Q: A tryptophan on one of the target's strands lies in the binding site, near a second one in a loop. The target is the AraC-like ligand binding domain from Sphingobacterium thalpophilum, and the design is an 85-residue minibinder.

Target sequence: MSAATFFEMKTLIQKIHVEEHCSFACRRYSTPNFETAWHRHPECELIVMTEGNGTALIGDYIGDYQKGDVFFLGSNLPHWFRKSRHDAVGSAIVVHFLKDFWGADLLALPEMHTIATLVKNDNVGIRLHGQLAQEISRLVRRIENAEGVARLMQLLKYSTPQKLDNCVNV

Starting binder: MLSDKQAAILVLAMGQHFLENGYDEDDEEDMKILNSVLEKLSSSKNPKKLKKMFMALVKAIESKKDEEKIEKLFKEVDEFAEEAQ

The predicted pose of the binder on its target:
Amino acid sequence: MSAATFFEMKTLIQKIHVEEHCSFACRRYSTPNFETAWHRHPECELIVMTEGNGTALIGDYIGDYQKGDVFFLGSNLPHWFRKSRHDAVGSAIVVHFLKDFWGADLLALPEMHTIATLVKNDNVGIRLHGQLAQEISRLVRRIENAEGVARLMQLLKYSTPQKLDNCVNV
Amino acid sequence: MLSDKQAAILVLAMGQHFLENGYDEDDEEDMKILNSVLEKLSSSKNPKKLKKMFMALVKAIESKKDEEKIEKLFKEVDEFAEEAQ
């Protein structure tokens, strides 16, 4: 085969695996060399940094992250998380769901206004702080340990917070 | 204000972007991305050095220089990022 063409070098898009009987993905990563590389995907991403510190590049935003930080990334927003070196394990729990996962009828309910606004905007990157980040972190850990409808309801609980304040500008 | 580490990581990420998607100086979108990166690097601690490293990488990618040279340039930036405070 000749050298790859320019277009064949374009696989910035990460394929997200969803188990056959699940409607969204939740996966824990834990490695000494935690790094996501620069990528994007159609799924929205909710990521909880459970160990380690490093640098976050999200769209045109760049800054540091630390253990306990929580980010929400809109559909197709490019991002890179890279852990600082030197013996630290980097760990995160990452939830991926398509923005139309909720369905139009559910998103139209008044109670869903906050999440509907959030997933509607493809350029949204949000960094959660303080108690809200802790609450979302607990919800994500429950998703990790839940099955069936209970698992789905944990993600739905994320959609109810009215406390989303500061976002990462993109 | 970007730290040297943050700026180097920006160079790595956007270098990877152009490596995977190509860079053409006549493409308006490529030029917008390039100029956005240069503007952010101008607000860094060592803007001339970081811009020089970034432009060397972009030009190597545009000219389709051999893979060894491109890899060497990425390694140089990566080492700078690791040594930066």
């Amino acid at each position: 085969m000749s050298a790859a063409t320019f277009f064949e070098m374009k696989t910035l898009i990460q394929k997200i695996h969803v188990e056959e009987h699940c409607s969204f993905a939740c996966r824990r990563y834990s490695t000494p060399n935690f790094e996501t590389a620069w990528h994007r995907h159609p799924e929205c991403e909710l990521i909880v940094m459970t160990e380690g510190n490093g640098t976050a590049l999200i769209g045109d935003y760049i800054g540091d992250y630390q253990k306990g930080d929580v980010f929400f990334l809109g559909s197709n927003l490019p991002h890179w998380f890279r852990k600082s070196r030197h013996d630290a394990v980097g760990s995160a729990i990452v939830v991926h769901f398509l923005k139309d996962f909720w369905g139009a009828d559910l998103l139209a309910l008044p109670e869903m206004h906050t999440i509907a606004t959030l997933v509607k905007n493809d350029n949204v990157g949000i960094r959660l702080h303080g108690q809200l980040a802790q609450e979302i972190s607990r919800l994500v850990r429950r998703i990790e340990n839940a099955e069936g409808v209970a698992r789905l309801m944990q993600l739905l609980k994320y959609s109810t917070p009215q406390k989303l304040d500061n976002c990462v500008n993109v | 204000m970007l730290s040297d580490k943050q700026a180097a990581i920006l160079v790595l990420a956007m270098g990877q972007h152009f490596l995977e998607n190509g860079y053409d100086e006549d493409d308006e979108e490529d030029m917008k991305i390039l100029n956005s990166v240069l503007e952010k690097l101008s607000s860094s601690k060592n803007p001339k050095k970081l811009k020089k490293m970034f432009m060397a990488l972009v030009k190597a990618i545009e000219s389709k220089k051999d893979e060894e040279k491109i890899e060497k340039l990425f390694k140089e930036v990566d080492e700078f990022a690791e040594e930066a405070q």

What kind of evidence is there?

A: Every structure, and every gain, loss or lack of change in binding, is estimated by computation rather than measured. Each round is compared with the reference, the best design so far.

Q: The first round changes binder glutamate 82 to glutamine. In helix 4, Glu82 forms salt bridges with target Arg82 and Arg85. What happens?

A: Predicted affinity decreases sharply, and the variant cannot be placed reliably on the target. Glutamine has a similar shape but no charge, so the attraction to those arginines probably matters.

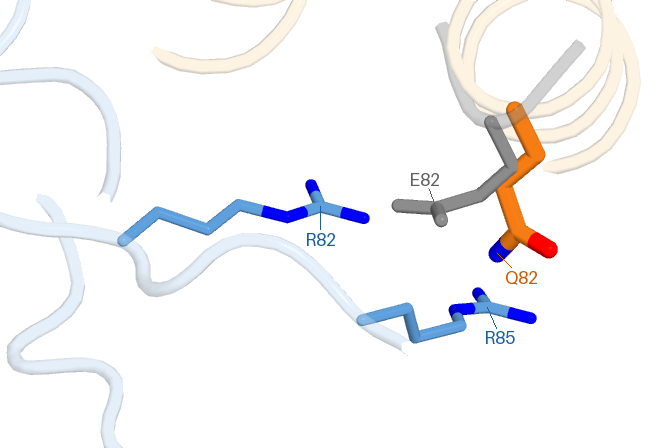
Glutamate 82 to glutamine, overlaid on the earlier pose near target Arg82 and Arg85, with the old side chain gray, the new one orange and target residues blue. Each close-up shows one of several predicted models, with close polar atoms joined by dashes; the text counts only contacts that most of the models share.

Q: What about glutamate 20 to alanine, in helix 1, where the glutamate rests against target Leu12?

A: The predicted effect is positive, and this becomes the reference. Ala20 only grazes target Met9 and Leu12, while binder Ile9 gains contact with target Trp80. Removing a charge from beside nonpolar side chains may help the helix settle.

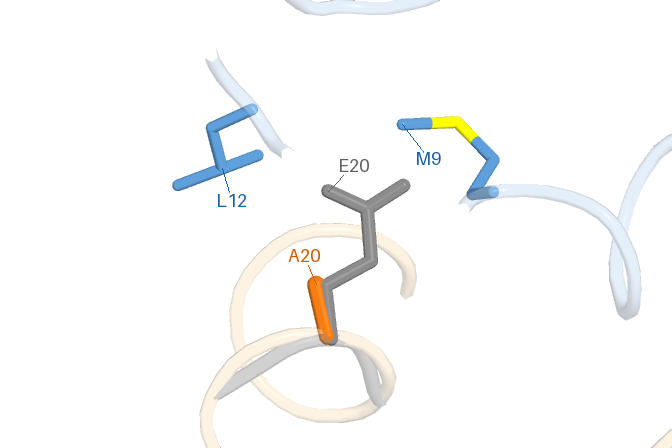
Glutamate 20 to alanine near target Met9 and Leu12, with the old binder overlaid on the new pose.

Q: Next come leucine 10 to phenylalanine and glutamate 71 to lysine, together. In the reference, Leu10 in helix 1 touches target Ile62, and Glu71 in helix 4 has no lasting target contact.

A: The pair is predicted to improve binding greatly, and both edits carry forward. Phe10 still meets Ile62, Lys71 has no lasting contact either, and binder Ile9 adds target Leu57. The ring may cover this hydrophobic patch better, but the credit cannot be divided between the edits.

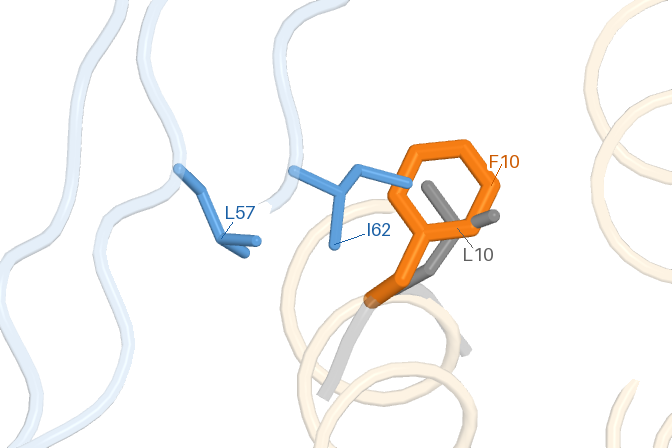
Leucine 10 to phenylalanine, with target Leu57 and Ile62.

Q: Asp78, in binder helix 4, forms a salt bridge with target Arg82. How does aspartate 78 to glutamate fare?

A: It is a poorer predicted binder, so the reference stays. Glu78 keeps the salt bridge, and the contacts leave the decline unexplained. The longer side chain may suit the spacing less well.

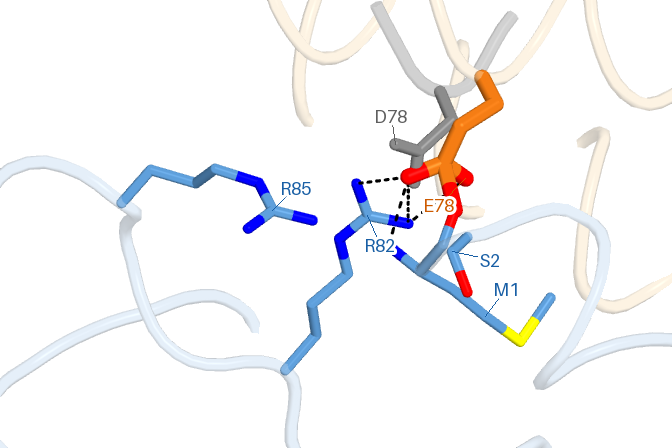
Aspartate 78 to glutamate, with target Arg82, Arg85, Met1 and Ser2.

Q: And leucine 12 to proline? The binder's Leu12 lies against target Trp80.

A: This is predicted to be strongly deleterious, and no dependable pose emerges. Proline lacks the backbone hydrogen needed for helical hydrogen bonding, so it probably distorts helix 1 besides removing the leucine's contact.

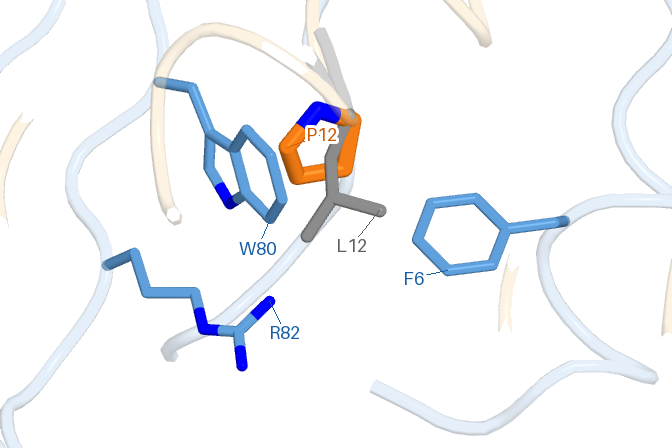
Leucine 12 to proline, overlaid on the earlier pose near target Phe6, Trp80 and Arg82.

Q: Its neighbor Ala13 touches both target tryptophans, Trp38 and Trp80. What does alanine 13 to tyrosine do?

A: Predicted affinity decreases greatly. Tyr13 touches both and reaches target Leu57, but the binder shifts and its Met14 loses Trp38. There is probably too little room for a ring.

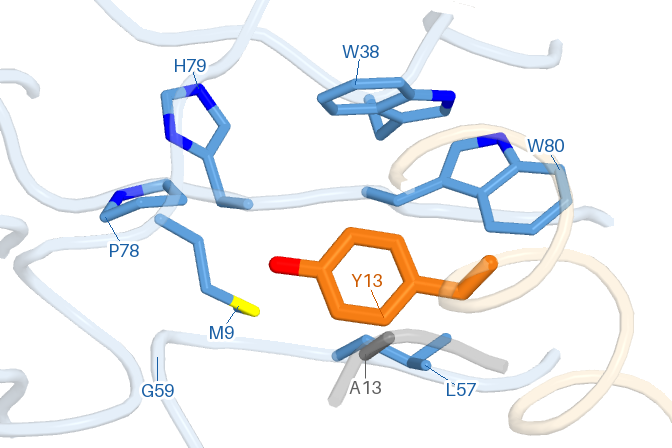
Alanine 13 to tyrosine, among target residues including Trp38, Leu57 and Trp80.

Q: Back at the salt bridge with target Arg82, what comes of aspartate 78 to leucine?

A: The predicted effect is strongly negative. Leu78 merely brushes target Met1 and Arg82, while binder Met14 loses Trp38 and Glu82 no longer rests against Arg85. A hydrocarbon side chain cannot pair with arginine's charge, which likely explains much of the loss.

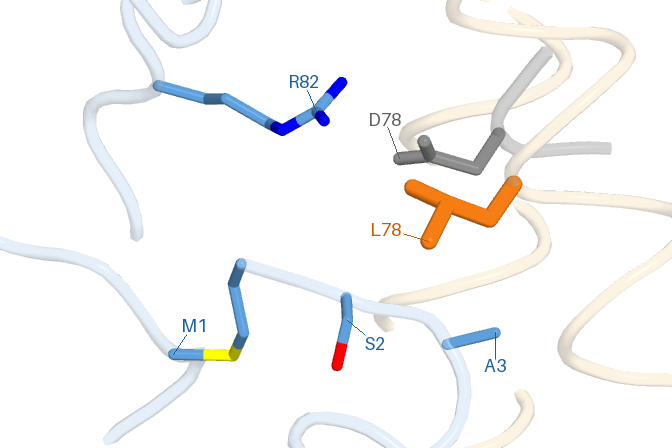
Aspartate 78 to leucine, with target residues including Met1 and Arg82.

Q: Another round combines alanine 13 to valine with alanine 81 to valine. Ala13 contacts the two tryptophans, and Ala81 in helix 4 only skims target Arg82.

A: Together they are predicted to impair binding severely. Val13 adds target Leu57 and Val81 still skims Arg82, but binder Ile9 loses Leu57 and Arg82, and binder Leu12 loses Trp80. Crowding at position 13 is plausible, though either edit could be responsible.

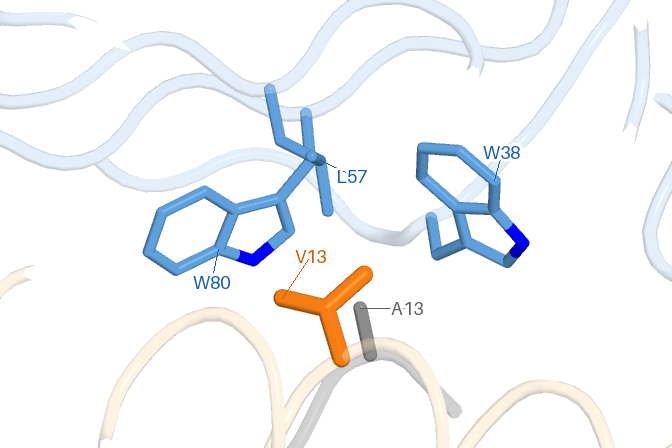
Alanine 13 to valine, with target Trp38, Leu57 and Trp80.

Q: What about alanine 13 to phenylalanine with alanine 20 to tryptophan? In the reference, these alanines touch the tryptophans and target Leu12, respectively.

A: The result is a far poorer predicted binder, with no trustworthy placement. Two large rings may keep helix 1 from seating, but their separate effects are unknown.

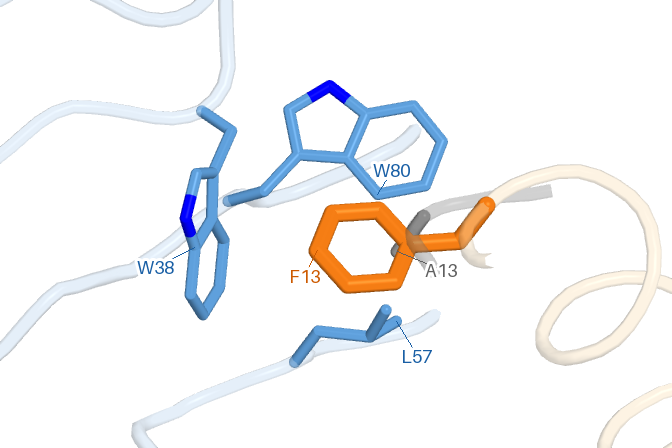
Alanine 13 to phenylalanine, with target Trp38, Leu57 and Trp80.

Q: Phe74, in binder helix 4, leans on target Phe6. How does phenylalanine 74 to asparagine turn out?

A: Predicted affinity probably decreases, though this is uncertain, and the reference stands. Asn74 has no lasting target contact, and the binder shifts so that its Phe10 and Met14 meet Phe6. A small polar side chain seems a poor replacement for the ring on this nonpolar surface.

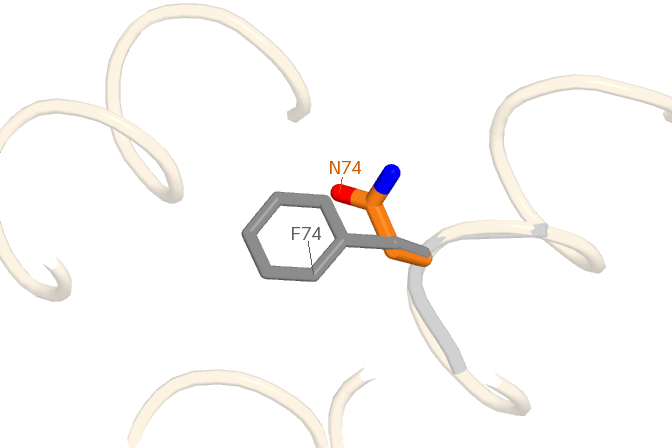
Phenylalanine 74 to asparagine, with the old binder overlaid on the new pose and no target residue near enough to draw.

Q: Binder Ile9 nestles among target Thr55, Leu57, Trp80 and Arg82. What follows from isoleucine 9 to arginine?

A: It is predicted to be highly deleterious. Arg9 keeps only the Thr55 contact and brings its positive charge near Arg82. The pose moves, and although new polar contacts form, binder Gln6, Leu12 and Ala13 lose target Asp64, Trp80 and Trp38, respectively. Repulsion and lost hydrophobic packing probably both contribute.

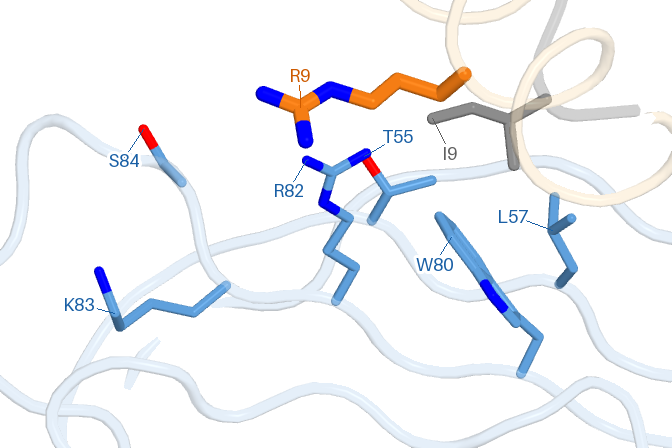
Isoleucine 9 to arginine, among target residues including Thr55, Leu57, Trp80 and Arg82.

Q: And phenylalanine 10 to tyrosine, where the ring lies against target Ile62?

A: Predicted affinity increases, making this the reference. Tyr10 retains Ile62. Binder Lys5 and Glu82 gain hydrogen bonds to the backbone of target Ser84 and His86, while Ala13 loses Trp80 and Glu82 loses its salt bridge with Arg85. The hydroxyl has no evident target partner, so the benefit may be indirect.

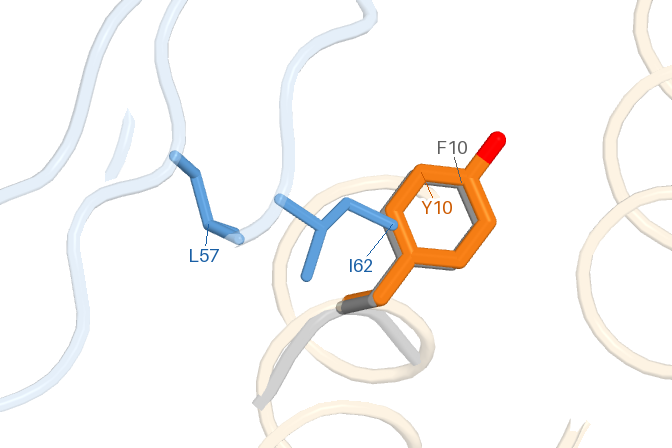
Phenylalanine 10 to tyrosine, with target Leu57 and Ile62.

Q: Glu67, in binder helix 4, touches target Phe6 and forms a salt bridge with Lys10. What about glutamate 67 to arginine?

A: The predicted effect is negative and large. Arg67 just grazes target Phe7, and the hydrogen bonds to Ser84 and His86 disappear. Reversing the charge likely turns attraction to Lys10 into repulsion.

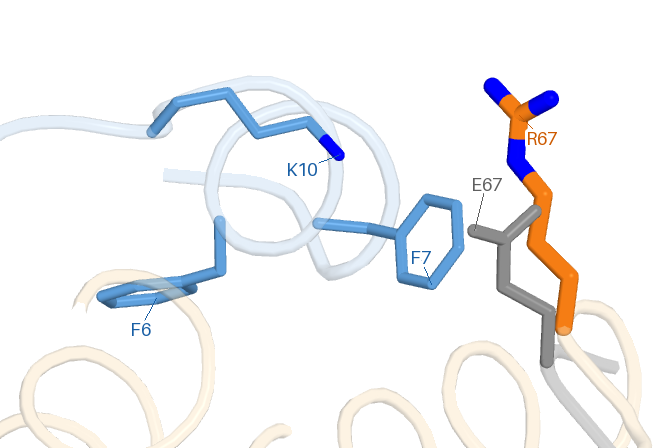
Glutamate 67 to arginine, with target Phe6, Phe7 and Lys10.

Q: How does aspartate 78 to serine affect the pairing with target Arg82?

A: It is predicted to impair binding. Ser78 hydrogen-bonds to Arg82 in place of the salt bridge. Binder Ala13 regains Trp80, but Met14 loses Trp38, and the Ser84 and His86 bonds go. Taken with glutamate and leucine, this suggests the position needs both negative charge and short reach.

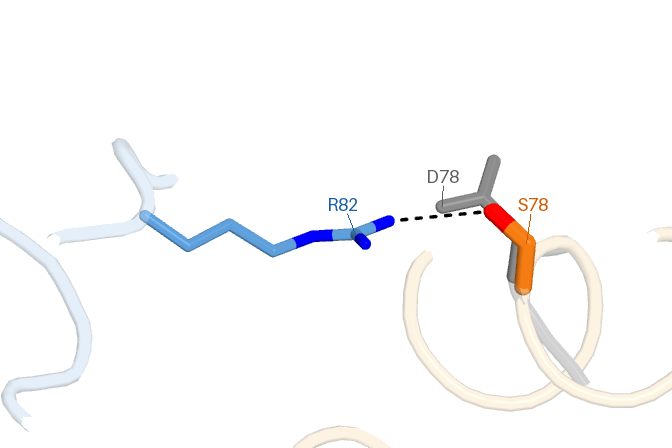
Aspartate 78 to serine, with target Arg82.

Q: Lys40, in binder helix 2, hydrogen-bonds to the backbone of target Asp60 and touches Ile62. What does lysine 40 to isoleucine do?

A: Predicted affinity decreases. Ile40 makes only glancing contact with Ile62, and the changes elsewhere match those seen with Ser78. Isoleucine probably lacks the reach, and its side chain cannot donate that hydrogen bond.

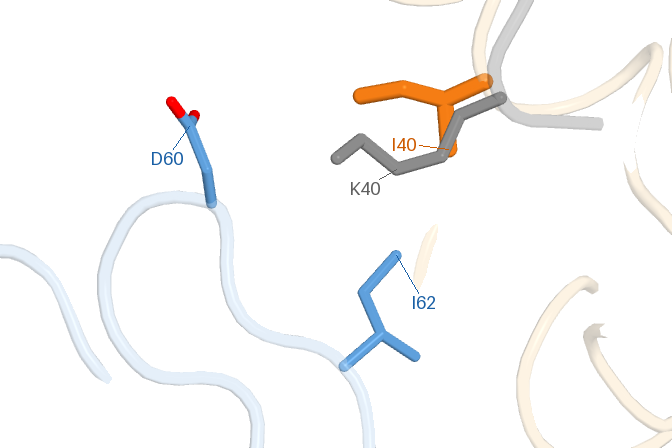
Lysine 40 to isoleucine, with target Asp60 and Ile62.

Q: Which design is best overall?

A: The one carrying Tyr10, Ala20 and Lys71. It is a far better predicted binder than the start, with a confidently modelled interface.

Final binder: MLSDKQAAIYVLAMGQHFLANGYDEDDEEDMKILNSVLEKLSSSKNPKKLKKMFMALVKAIESKKDEEKIKKLFKEVDEFAEEAQ

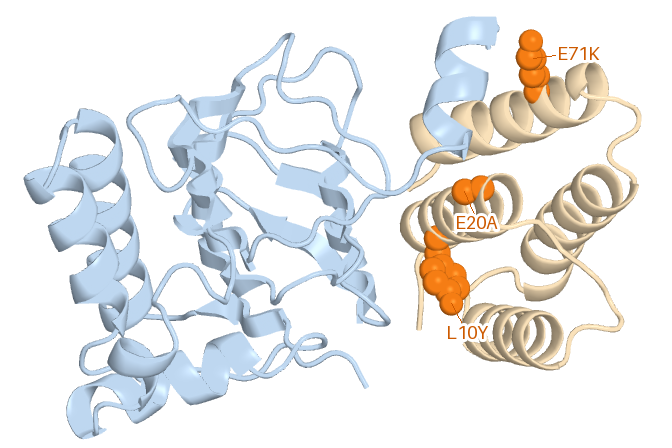
The final complex, with the target pale blue, the binder pale orange and side chains that differ from the start as orange spheres.

Q: What does this target want from a binder?

A: The predictions favor an unbroken helix 1 against the target's tryptophans and neighboring hydrophobic residues, with Ile9 and Leu12 on Trp80 and a small Ala13 against Trp38. They favor an aromatic at binder position 10, preferably tyrosine, on Ile62, and alanine over glutamate at 20.

Around that core, they favor binder acids facing target bases: Asp78 and Glu82 at Arg82, and Glu67 at Lys10. Binder Lys40 is preferred for reaching the Asp60 backbone, and Phe74, less certainly, for nonpolar contact.

They disfavor proline at binder position 12, bulk at 13, positive charge at 9 or 67, neutralizing 78 or 82, and even lengthening the acid at 78.